The target is a tRNA(Ile)-lysidine/2-thiocytidine synthase N-terminal domain-containing protein from Eubacteriales.

Target sequence: MDLQRLMSLLRQCMQRYDMVSAGDKIAVGLSGGKDSLTLLMGLKHLQRFYPVPYGLCAIHVGSGAPGSEADVETMRRFCEGLDVPFYFVDAKVYQIVFEIRKEKHPCSLCAKLRRGALNDKAMALGCNKIAYAHHQDDFIETSLMNLMLEGHYDCFPPVTHLDRTNLQVLRPMLMVKERDVIGFARRENLPVVKNPCPADGHTRRQDVKDFIRRSRDVFPQGRECLYASLLDYFDRNVTKNEKKRVKILRKRYFW

Starting nanobody, numbered sequentially rather than by an antibody scheme: QVQLQESGGGLVQPGGSLRLSCAASGSRVRYNDVGWYRQAPGKQREPVAISFSSGSTSYAEPVKGRFTISRDNAQNKVYLQMNSLKPEDTAVYYCWLNRIWMETDSWGQGTQVTVSS

The predicted pose of the binder on its target:
Amino acid sequence: MDLQRLMSLLRQCMQRYDMVSAGDKIAVGLSGGKDSLTLLMGLKHLQRFYPVPYGLCAIHVGSGAPGSEADVETMRRFCEGLDVPFYFVDAKVYQIVFEIRKEKHPCSLCAKLRRGALNDKAMALGCNKIAYAHHQDDFIETSLMNLMLEGHYDCFPPVTHLDRTNLQVLRPMLMVKERDVIGFARRENLPVVKNPCPADGHTRRQDVKDFIRRSRDVFPQGRECLYASLLDYFDRNVTKNEKKRVKILRKRYFW
Amino acid sequence: QVQLQESGGGLVQPGGSLRLSCAASGSRVRYNDVGWYRQAPGKQREPVAISFSSGSTSYAEPVKGRFTISRDNAQNKVYLQMNSLKPEDTAVYYCWLNRIWMETDSWGQGTQVTVSS
């Protein structure tokens, strides 16, 4: 996937779900992984071509791990090269007074603390939007885990309104395949930092990935049908203010 | 839609014990992080105890050694055993569930715990 294709997919997702209004200030949660670096680069280059102006900044919430300073500097240089303001938040300032009894901090605790710190920093900077780097594979895999493990037909929406704030979470990469993110990161020589995070080594998400891969022998179009069904679902479940837009998209998509 | 229903709150004397229960529906406790938060009058809601899906547990410093979180994955319930209760533990206790792969929080309505003579 080249940059033109990335920008096209981001624009399509952002327009489909009305993610951005003129004057919005968007914070990107920069973990240093391939997905967040791809999202930041894509949103920065899209700024010149998007129909309305939006501001952009990057926030990295540090884990406090020894030797992480080089990774932070790498992300800072990446943002400087893109002309995107970079902000570092030390996780220690958001540390909860907890004692973990069995093992080091679980990945879920680390993720939750990072999200809280990210949201607080974004609001302090005057951002009204936060962009997450969930891609198409995350979208499909999460929906299958919800369905097959929890018994629910749901997934994270393209846009989430955070209660008691004016902050919205955006997921502009839902149309981008993970394979294409990998190819983009290689083509652009993105400075991906090592960030191994599952502590367990085997996950239910990996079980779902393996299931989808094996299912292609029986259902060659099954993955694309799952993806299409998710878009159709969220097109129908947009807010009352978006009902007219959903109607128009349905007519064009199915005719 | 996730729904959490707490029970087991009440009035207890200092040094007493209570067991809070939370029945979850719309999500499976087995796959998620679950826990208890509390809010005393005029204070911010604060974490008390968390049971992670990994099997790890975490406790706030003021309750360490006195409170024990547990889960029943088969019945889809979360418990908080509160021993050696102090007046400072007086608060509304909220059941909390985080759907890990959805990264969303859900809250119960809360149950009052009052510790006084």
């Amino acid at each position: 996937m080249d940059l033109q294709r990335l920008m096209s997919l981001l624009r399509q997702c952002m327009q489909r779900y009305d993610m951005v209004s003129a004057g919005d200030k968007i914070a990107v949660g920069l973990s240093g992984g391939k997905d967040s670096l791809t999202l930041l680069m894509g949103l920065k280059h899209l700024q010149r071509f998007y129909p309305v102006p939006y501001g952009l900044c990057a926030i990295h919430v540090g884990s406090g791990a020894p030797g992480s300073e080089a990774d932070v500097e790498t992300m800072r240089r990446f943002c400087e090269g893109l002309d995107v303001p970079f902000y570092f938040v030390d996780a220690k300032v958001y540390q909860i007074v907890f004692e973990i009894r069995k093992e080091k901090h679980p990945c879920s605790l680390c993720a939750k603390l990072r999200r809280g710190a990210l949201n607080d920093k974004a609001m302090a900077l005057g951002c009204n939007k936060i962009a997450y780097a969930h891609h198409q594979d995350d979208f499909i895999e999460t929906s299958l885990m919800n369905l097959m493990l929890e018994g629910h037909y749901d997934c994270f929406p393209p846009v989430t309104h955070l209660d008691r704030t004016n902050l919205q979470v955006l997921r502009p990469m839902l149309m981008v395949k993970e394979r294409d993110v990998i190819g983009f990161a290689r083509r652009e020589n993105l400075p991906v930092v090592k960030n191994p995070c599952p502590a367990d080594g085997h996950t239910r998400r990996q079980d779902v990935k393996d299931f989808i891969r094996r299912s292609r022998d029986v259902f060659p179009q099954g993955r694309e049908c799952l993806y299409a069904s998710l878009l159709d679902y969220f097109d129908r479940n947009v807010t009352k203010n978006e009902k007219k837009r959903v109607k128009i998209l349905r007519k064009r998509y199915f005719w | 839609q996730v729904q959490l229903q707490e029970s087991g709150g009440g009035l207890v004397q200092p040094g007493g014990s209570l067991r809070l229960s939370c029945a979850a529906s719309g999500s499976r406790v087995r796959y998620n992080d679950v826990g208890w938060y509390r809010q005393a009058p005029g204070k911010q809601r604060e974490p008390v105890a968390i049971s992670f899906s990994s099997g790890s547990t975490s406790y706030a410093e003021p309750v360490k050694g006195r409170f024990t979180i547990s889960r029943d994955n088969a019945q889809n319930k979360v418990y908080l055993q509160m021993n050696s209760l102090k007046p400072e533990d007086t608060a509304v206790y909220y059941c909390w569930l985080n759907r890990i792969w959805m990264e969303t929080d859900s809250w119960g309505q809360g149950t009052q715990v009052t510790v006084s003579s």

All structures and binding effects here are computed estimates that would need testing at the bench.

## Trial 1

The model says R28F+Y59W+R99G greatly weakens the interface relative to the incumbent, the best design so far, which here is the starting nanobody. The variant has no reliable pose, so we can only ask what it gives up. In the binder's CDR3, R99 hydrogen-bonds to target N146 and forms salt bridges with E150 and D154, which glycine cannot do. That seems a likelier cost than changing binder R28, which rests against target E150, or the peripheral Y59.

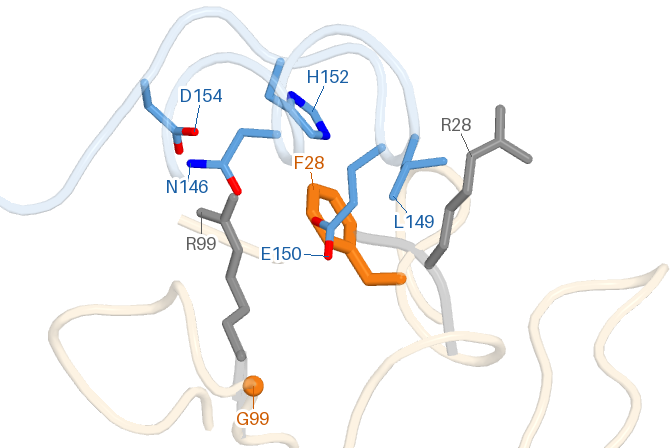
R99G and R28F, laid onto the earlier pose near target N146, E150 and D154, with old side chains gray, new ones orange and target residues blue. Only one of the repeated predictions is pictured each time, with dashes for its possible hydrogen bonds; the description keeps to bonds found in a majority of the models.

## Trial 2

With D33S+W101L, binding is predicted to fall sharply. The incumbent's W101 lies across target T142, M145, L149 and E150 and hydrogen-bonds to N146, while its D33 hydrogen-bonds to target S108. The variant cannot be placed with confidence. Leucine may be too small for this largely hydrophobic patch, though D33S could contribute.

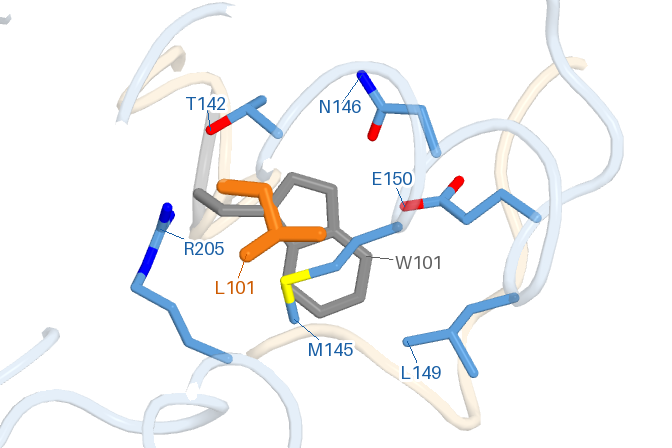
W101L beside target T142, M145, N146, L149 and E150.

## Trial 3

With S58D+R99Y+D105S in place, the modelled target is engaged far less well than by the incumbent. No dependable pose emerges. The binder gives up the charges that pair R99 with target E150 and D154, and D105 with target K112, a plausible explanation. Its S58, in CDR2, only grazed target I100.

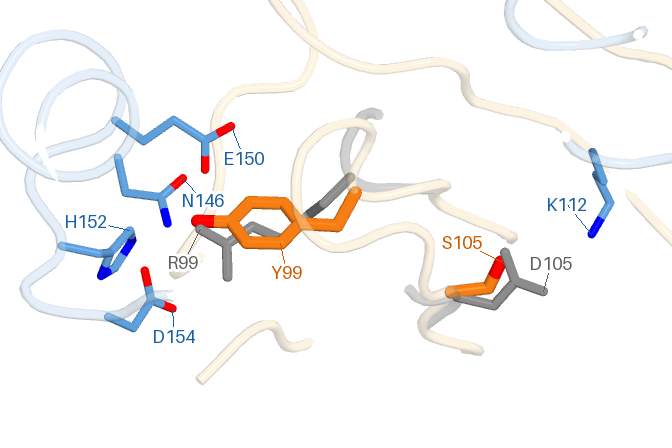
R99Y and D105S, laid onto the earlier pose near target K112, E150 and D154.

## Trial 4

The F52E+S58A+R99Y variant is predicted to be less able to bind. Binder Y99 still hydrogen-bonds to target N146 and touches E150, but the salt bridges are gone. In CDR2, E52 keeps F52's contact with target P106 and trades packing against L109 for a hydrogen bond to its backbone. Binder A58 meets target F98, while binder I100 leaves target S108. The new contacts apparently do not repay the lost charge pairing and hydrophobic cover.

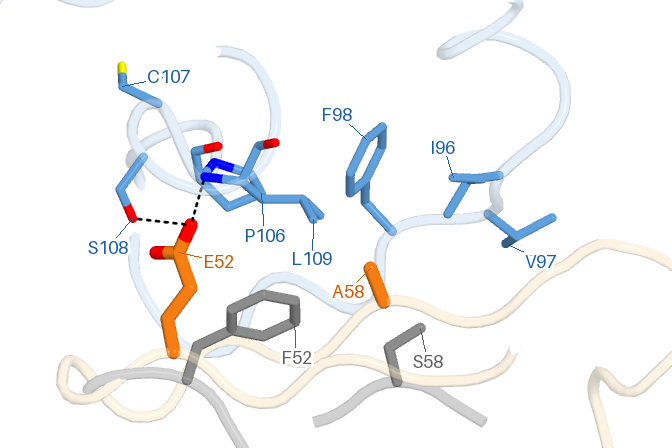
F52E and S58A near target F98, P106 and L109.

## Trial 5

The model says T57W+W101H weakens the interface. Binder T57 had no steady contact to lose, and the uncertain pose leaves the new tryptophan's role unknown. Histidine keeps a ring at binder position 101, but a smaller, more polar one that probably suits target M145 and L149 poorly.

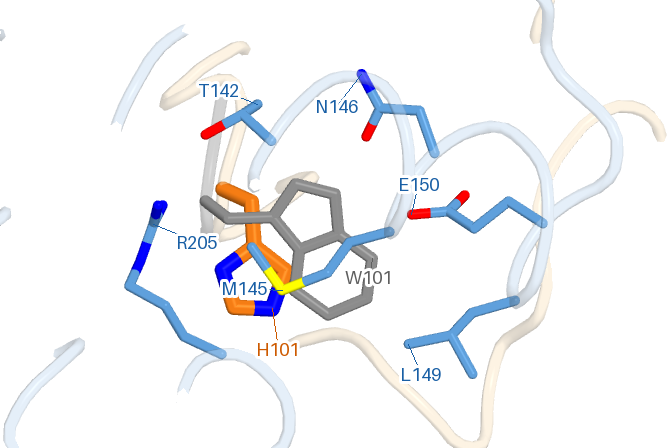
W101H beside target M145, N146 and L149.

## Trial 6

If S27P+R28Y+Y59F is applied, predicted binding goes up. In the binder's CDR1, P27 replaces serine's hydrogen bond to target E150 with packing, and Y28 lies against E150 as arginine did. Binder F59 has no steady contact, where tyrosine brushed target E99 and R101. Hydrogen bonds from binder G26 to target H152 and from binder R99 to target N146 disappear, so the contacts do not explain the gain; proline may stiffen the loop. All three replacements enter the incumbent.

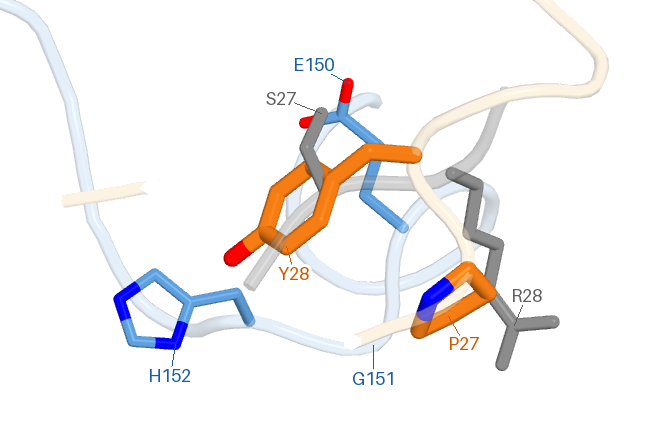
S27P and R28Y near target E150 and H152, with the old binder laid onto the new pose.

## Trial 7

With W101I+E103D+D105E in place, the target is predicted to be engaged much more weakly. Binder D103 and E105 preserve the salt bridges to target R115 and K112, respectively. Binder I101, however, reaches target T142, M145 and N146 without covering L149 or E150, and the hydrogen bond to N146 is lost. The neighboring M102 also lets go of target F156. Since the charge pairs survive, I suspect the missing ring.

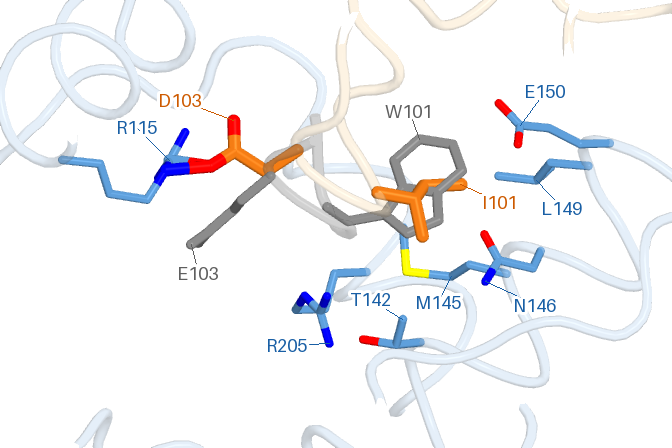
W101I and E103D near target R115, T142, M145 and L149.

## Trial 8

The N98L+E103I variant is expected to bind better. Both positions are in CDR3. Binder N98 only skimmed target R115, whereas leucine settles against S108, L109 and K112. Binder I103 gives up glutamate's salt bridge to R115 but fits against target S108, A111, K112 and R115. Lysine and arginine have long aliphatic stems, so this charged helix can plausibly reward hydrophobic partners.

Nearby, binder I100 gains a backbone hydrogen bond to target S108, binder D33 loses its bond to that serine, and binder W96 shifts from target K112 to L109. The pair is carried forward, its separate contributions unresolved.

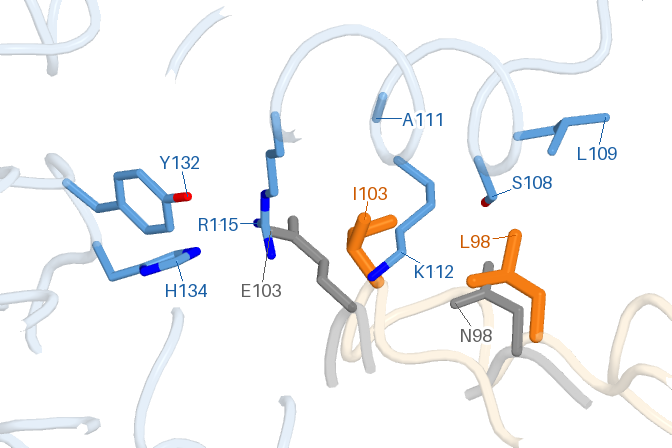
E103I and N98L beside target S108, L109, A111, K112 and R115.

## Trial 9

The model says Y31F+L98G+I100T severely weakens the interface, and it offers no trustworthy pose. Glycine removes the binder leucine that covered target S108, L109 and K112, and threonine puts a smaller, polar group where binder I100 met S108. Those losses look more serious than removing the hydroxyl from binder Y31, whose ring can still in principle meet target L149.

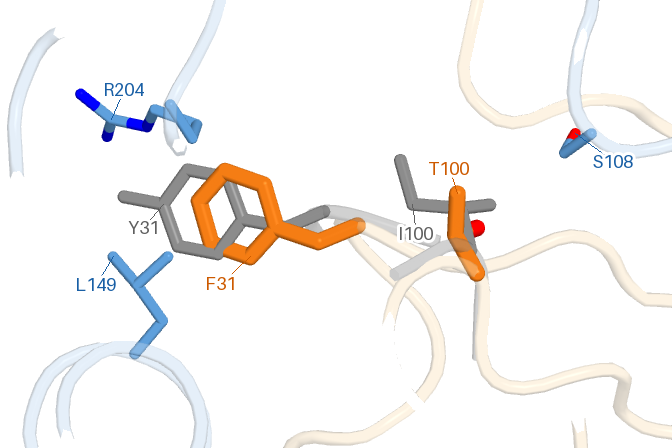
I100T and Y31F near target S108, L149 and R204.

## Trial 10

With F52L+S58Q+I103S, computed binding drops steeply. The variant's placement is uncertain, but each replacement disturbs a contact. The binder loses its F52 ring against target P106 and L109, and its I103 bulk along target S108 to R115. Its S58, which in this incumbent hydrogen-bonds to the backbone of target I100 and R101, becomes longer. Reduced hydrophobic packing is a reasonable guess at the cause.

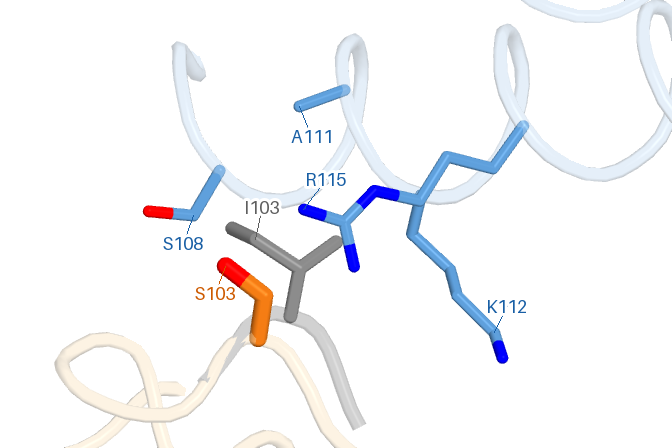
I103S, laid onto the earlier pose beside target S108, A111, K112 and R115.

## Trial 11

With I50E+S58N+F59M in place, the modelled target is engaged about as well as before. Binder I50 and F59 were marginal contacts; now E50 forms a salt bridge with target R101, and M59 makes a backbone hydrogen bond to target E103. Binder N58 lies against target R101 and E103 but lacks serine's hydrogen bonds, and binder I100 loses its bond to target S108. Gains and losses seem to cancel, and the incumbent stays.

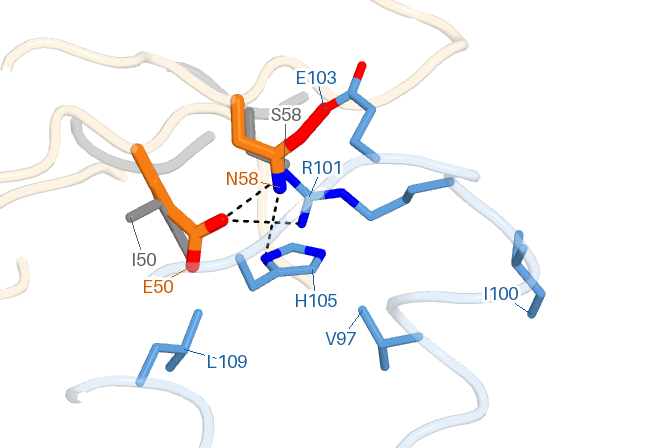
S58N and I50E near target I100, R101, E103 and L109.

## Trial 12

The T57N+R99D variant is predicted to be far less able to bind. Binder T57 makes no steady contact, so suspicion falls on position 99. Although no pose is secure, aspartate there would face target E150 and D154, turning attraction into repulsion.

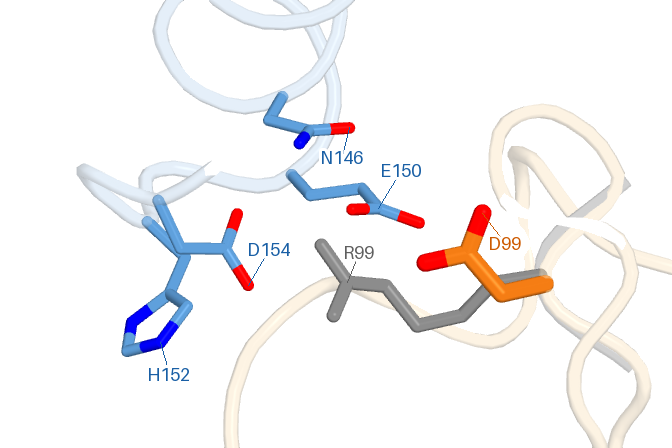
R99D, laid onto the earlier pose near target E150 and D154.

## Trial 13

The model says Y31D+S58A+L98Q weakens the interface greatly, leaving the binder without a well-defined position. Binder Y31 against target L149 becomes charged, and binder L98 against target L109 becomes polar, both probably poor matches for leucine. Alanine also removes the binder's S58 hydroxyl, but its share cannot be separated.

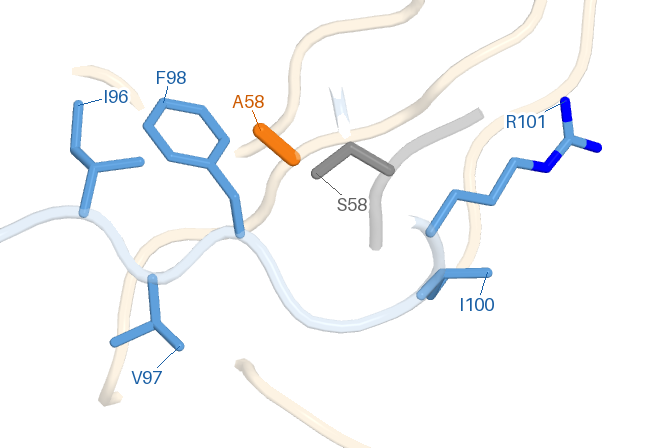
S58A near target F98, I100 and R101.

## Trial 14

If Y31A+T57I+R99Y is applied, predicted binding goes down a long way. There is no convincing pose to inspect. Alongside the change at the noncontacting T57, the binder loses both its ring against target L149 and its positive charge beside target E150 and D154. Either loss could account for the result.

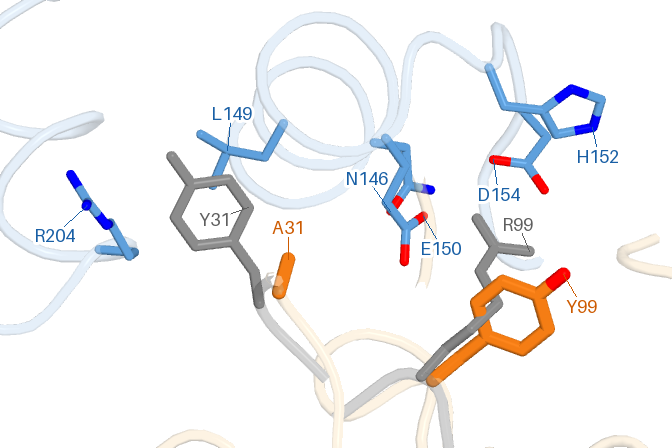
R99Y and Y31A, laid onto the earlier pose near target L149, E150 and D154.

## Trial 15

With Y31F+F52E+S58E in place, the target is expected to be engaged less well. Binder F31 keeps target L149 and adds R204, suggesting that the tyrosine hydroxyl is dispensable for this contact. The trouble more likely lies in CDR2. Binder E52 retains target P106 but abandons L109, and binder E58 loses serine's hydrogen bonds, only skirting target I100 and K102.

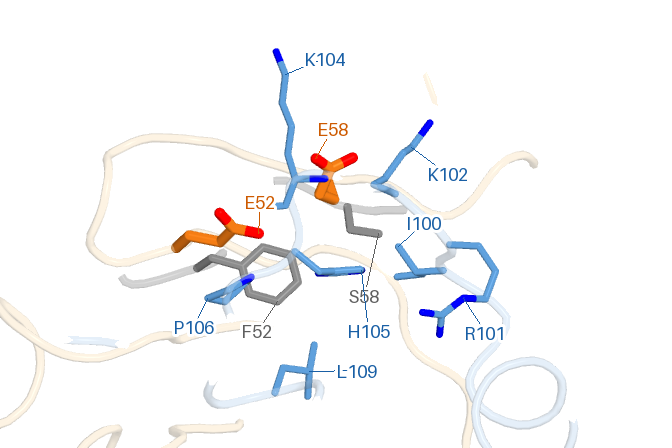
S58E and F52E near target I100, K102, P106 and L109.

## Trial 16

The S56Y+S58A+W101F variant is predicted to be better able to bind. Binder F101 holds target M145 and L149 and reaches R204, while giving up tryptophan's contacts with T142 and E150 and its hydrogen bond to N146. Set beside the leucine, histidine and isoleucine variants, this suggests that a large hydrophobic ring matters more than that bond.

Binder Y56, previously a serine without steady contact, and A58, now lacking serine's hydrogen bonds, only lightly touch target I100. No replacement is isolated, and the contacts do not clearly explain the gain. All three join the incumbent.

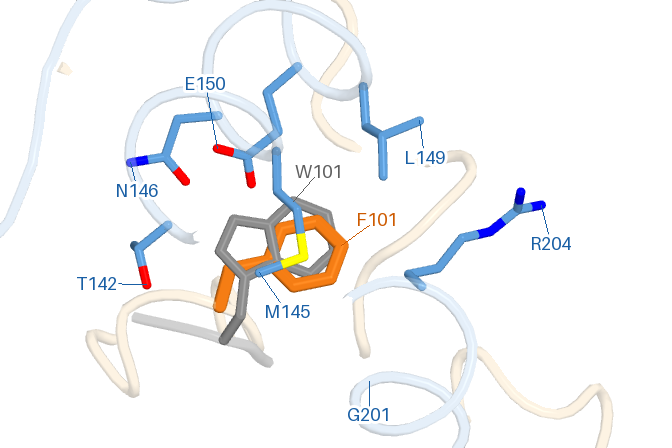
W101F beside target M145, N146, L149 and R204.

## Trial 17

The model says R99Y+M102Y+I103D drastically weakens the interface, with no credible pose. The binder loses R99's salt bridges and swaps the flexible M102, which fits against target N146, C155 and F156, for a rigid ring. Aspartate also removes binder I103's hydrophobic contact along the helix carrying target A111 and K112. Any of these could be responsible.

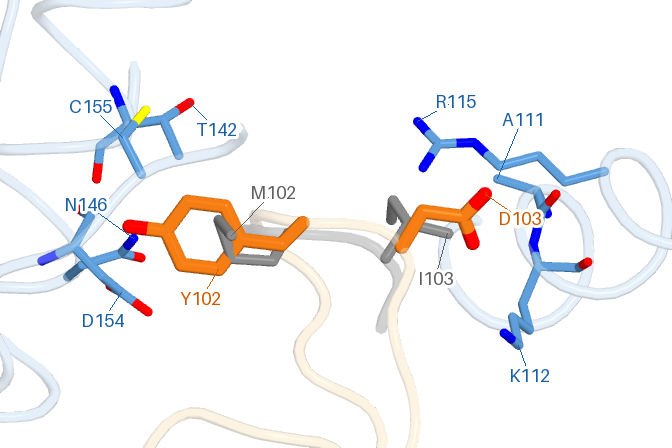
M102Y and I103D, laid onto the earlier pose near target K112, R115, N146 and C155.

## What the target wants

The best design comes from trial 16 and carries S27P+R28Y+S56Y+S58A+Y59F+N98L+W101F+E103I. It is predicted to bind far better than the starting nanobody, with moderate confidence in the modelled interface.

Final sequence: QVQLQESGGGLVQPGGSLRLSCAASGPYVRYNDVGWYRQAPGKQREPVAISFSSGYTAFAEPVKGRFTISRDNAQNKVYLQMNSLKPEDTAVYYCWLLRIFMITDSWGQGTQVTVSS

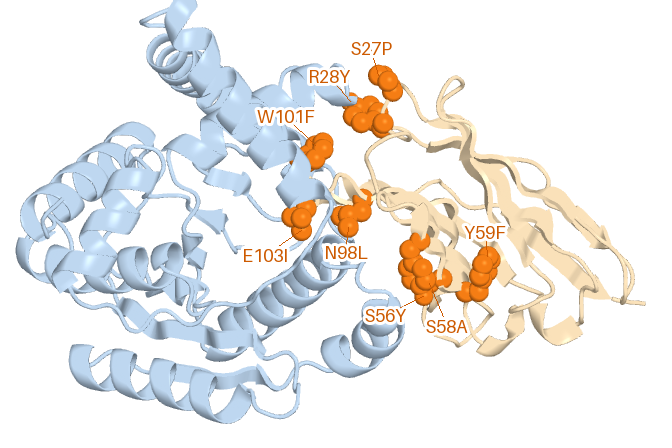
The final complex, with the target pale blue, the binder pale orange and side chains that differ from the start as orange spheres.

The predictions favor an interface carried mainly by CDR3. They favor arginine at binder position 99 for target E150 and D154, a large hydrophobic ring at 101 for M145 and L149, and aliphatic side chains at 98, 100 and 103 along the target helix from S108 to R115. Binder M102 against target C155 and F156, and an acid at 105 opposite target K112, persist throughout, though the evidence for needing them is thinner.

Outside CDR3, they favor aromatic rings at binder position 31 for target L149 and R204, and at 52 for P106 and L109. Binder P27 and Y28 suit the surface around target E150, while position 58 can do without its hydrogen bonds.

Because replacements always came in groups, these preferences remain inferences. The predictions argue against removing or reversing the charge at binder position 99, putting aliphatic or small polar residues at 101, placing an acid at 52, or trading the hydrophobic bulk at 31, 98 and 103 for small or polar groups.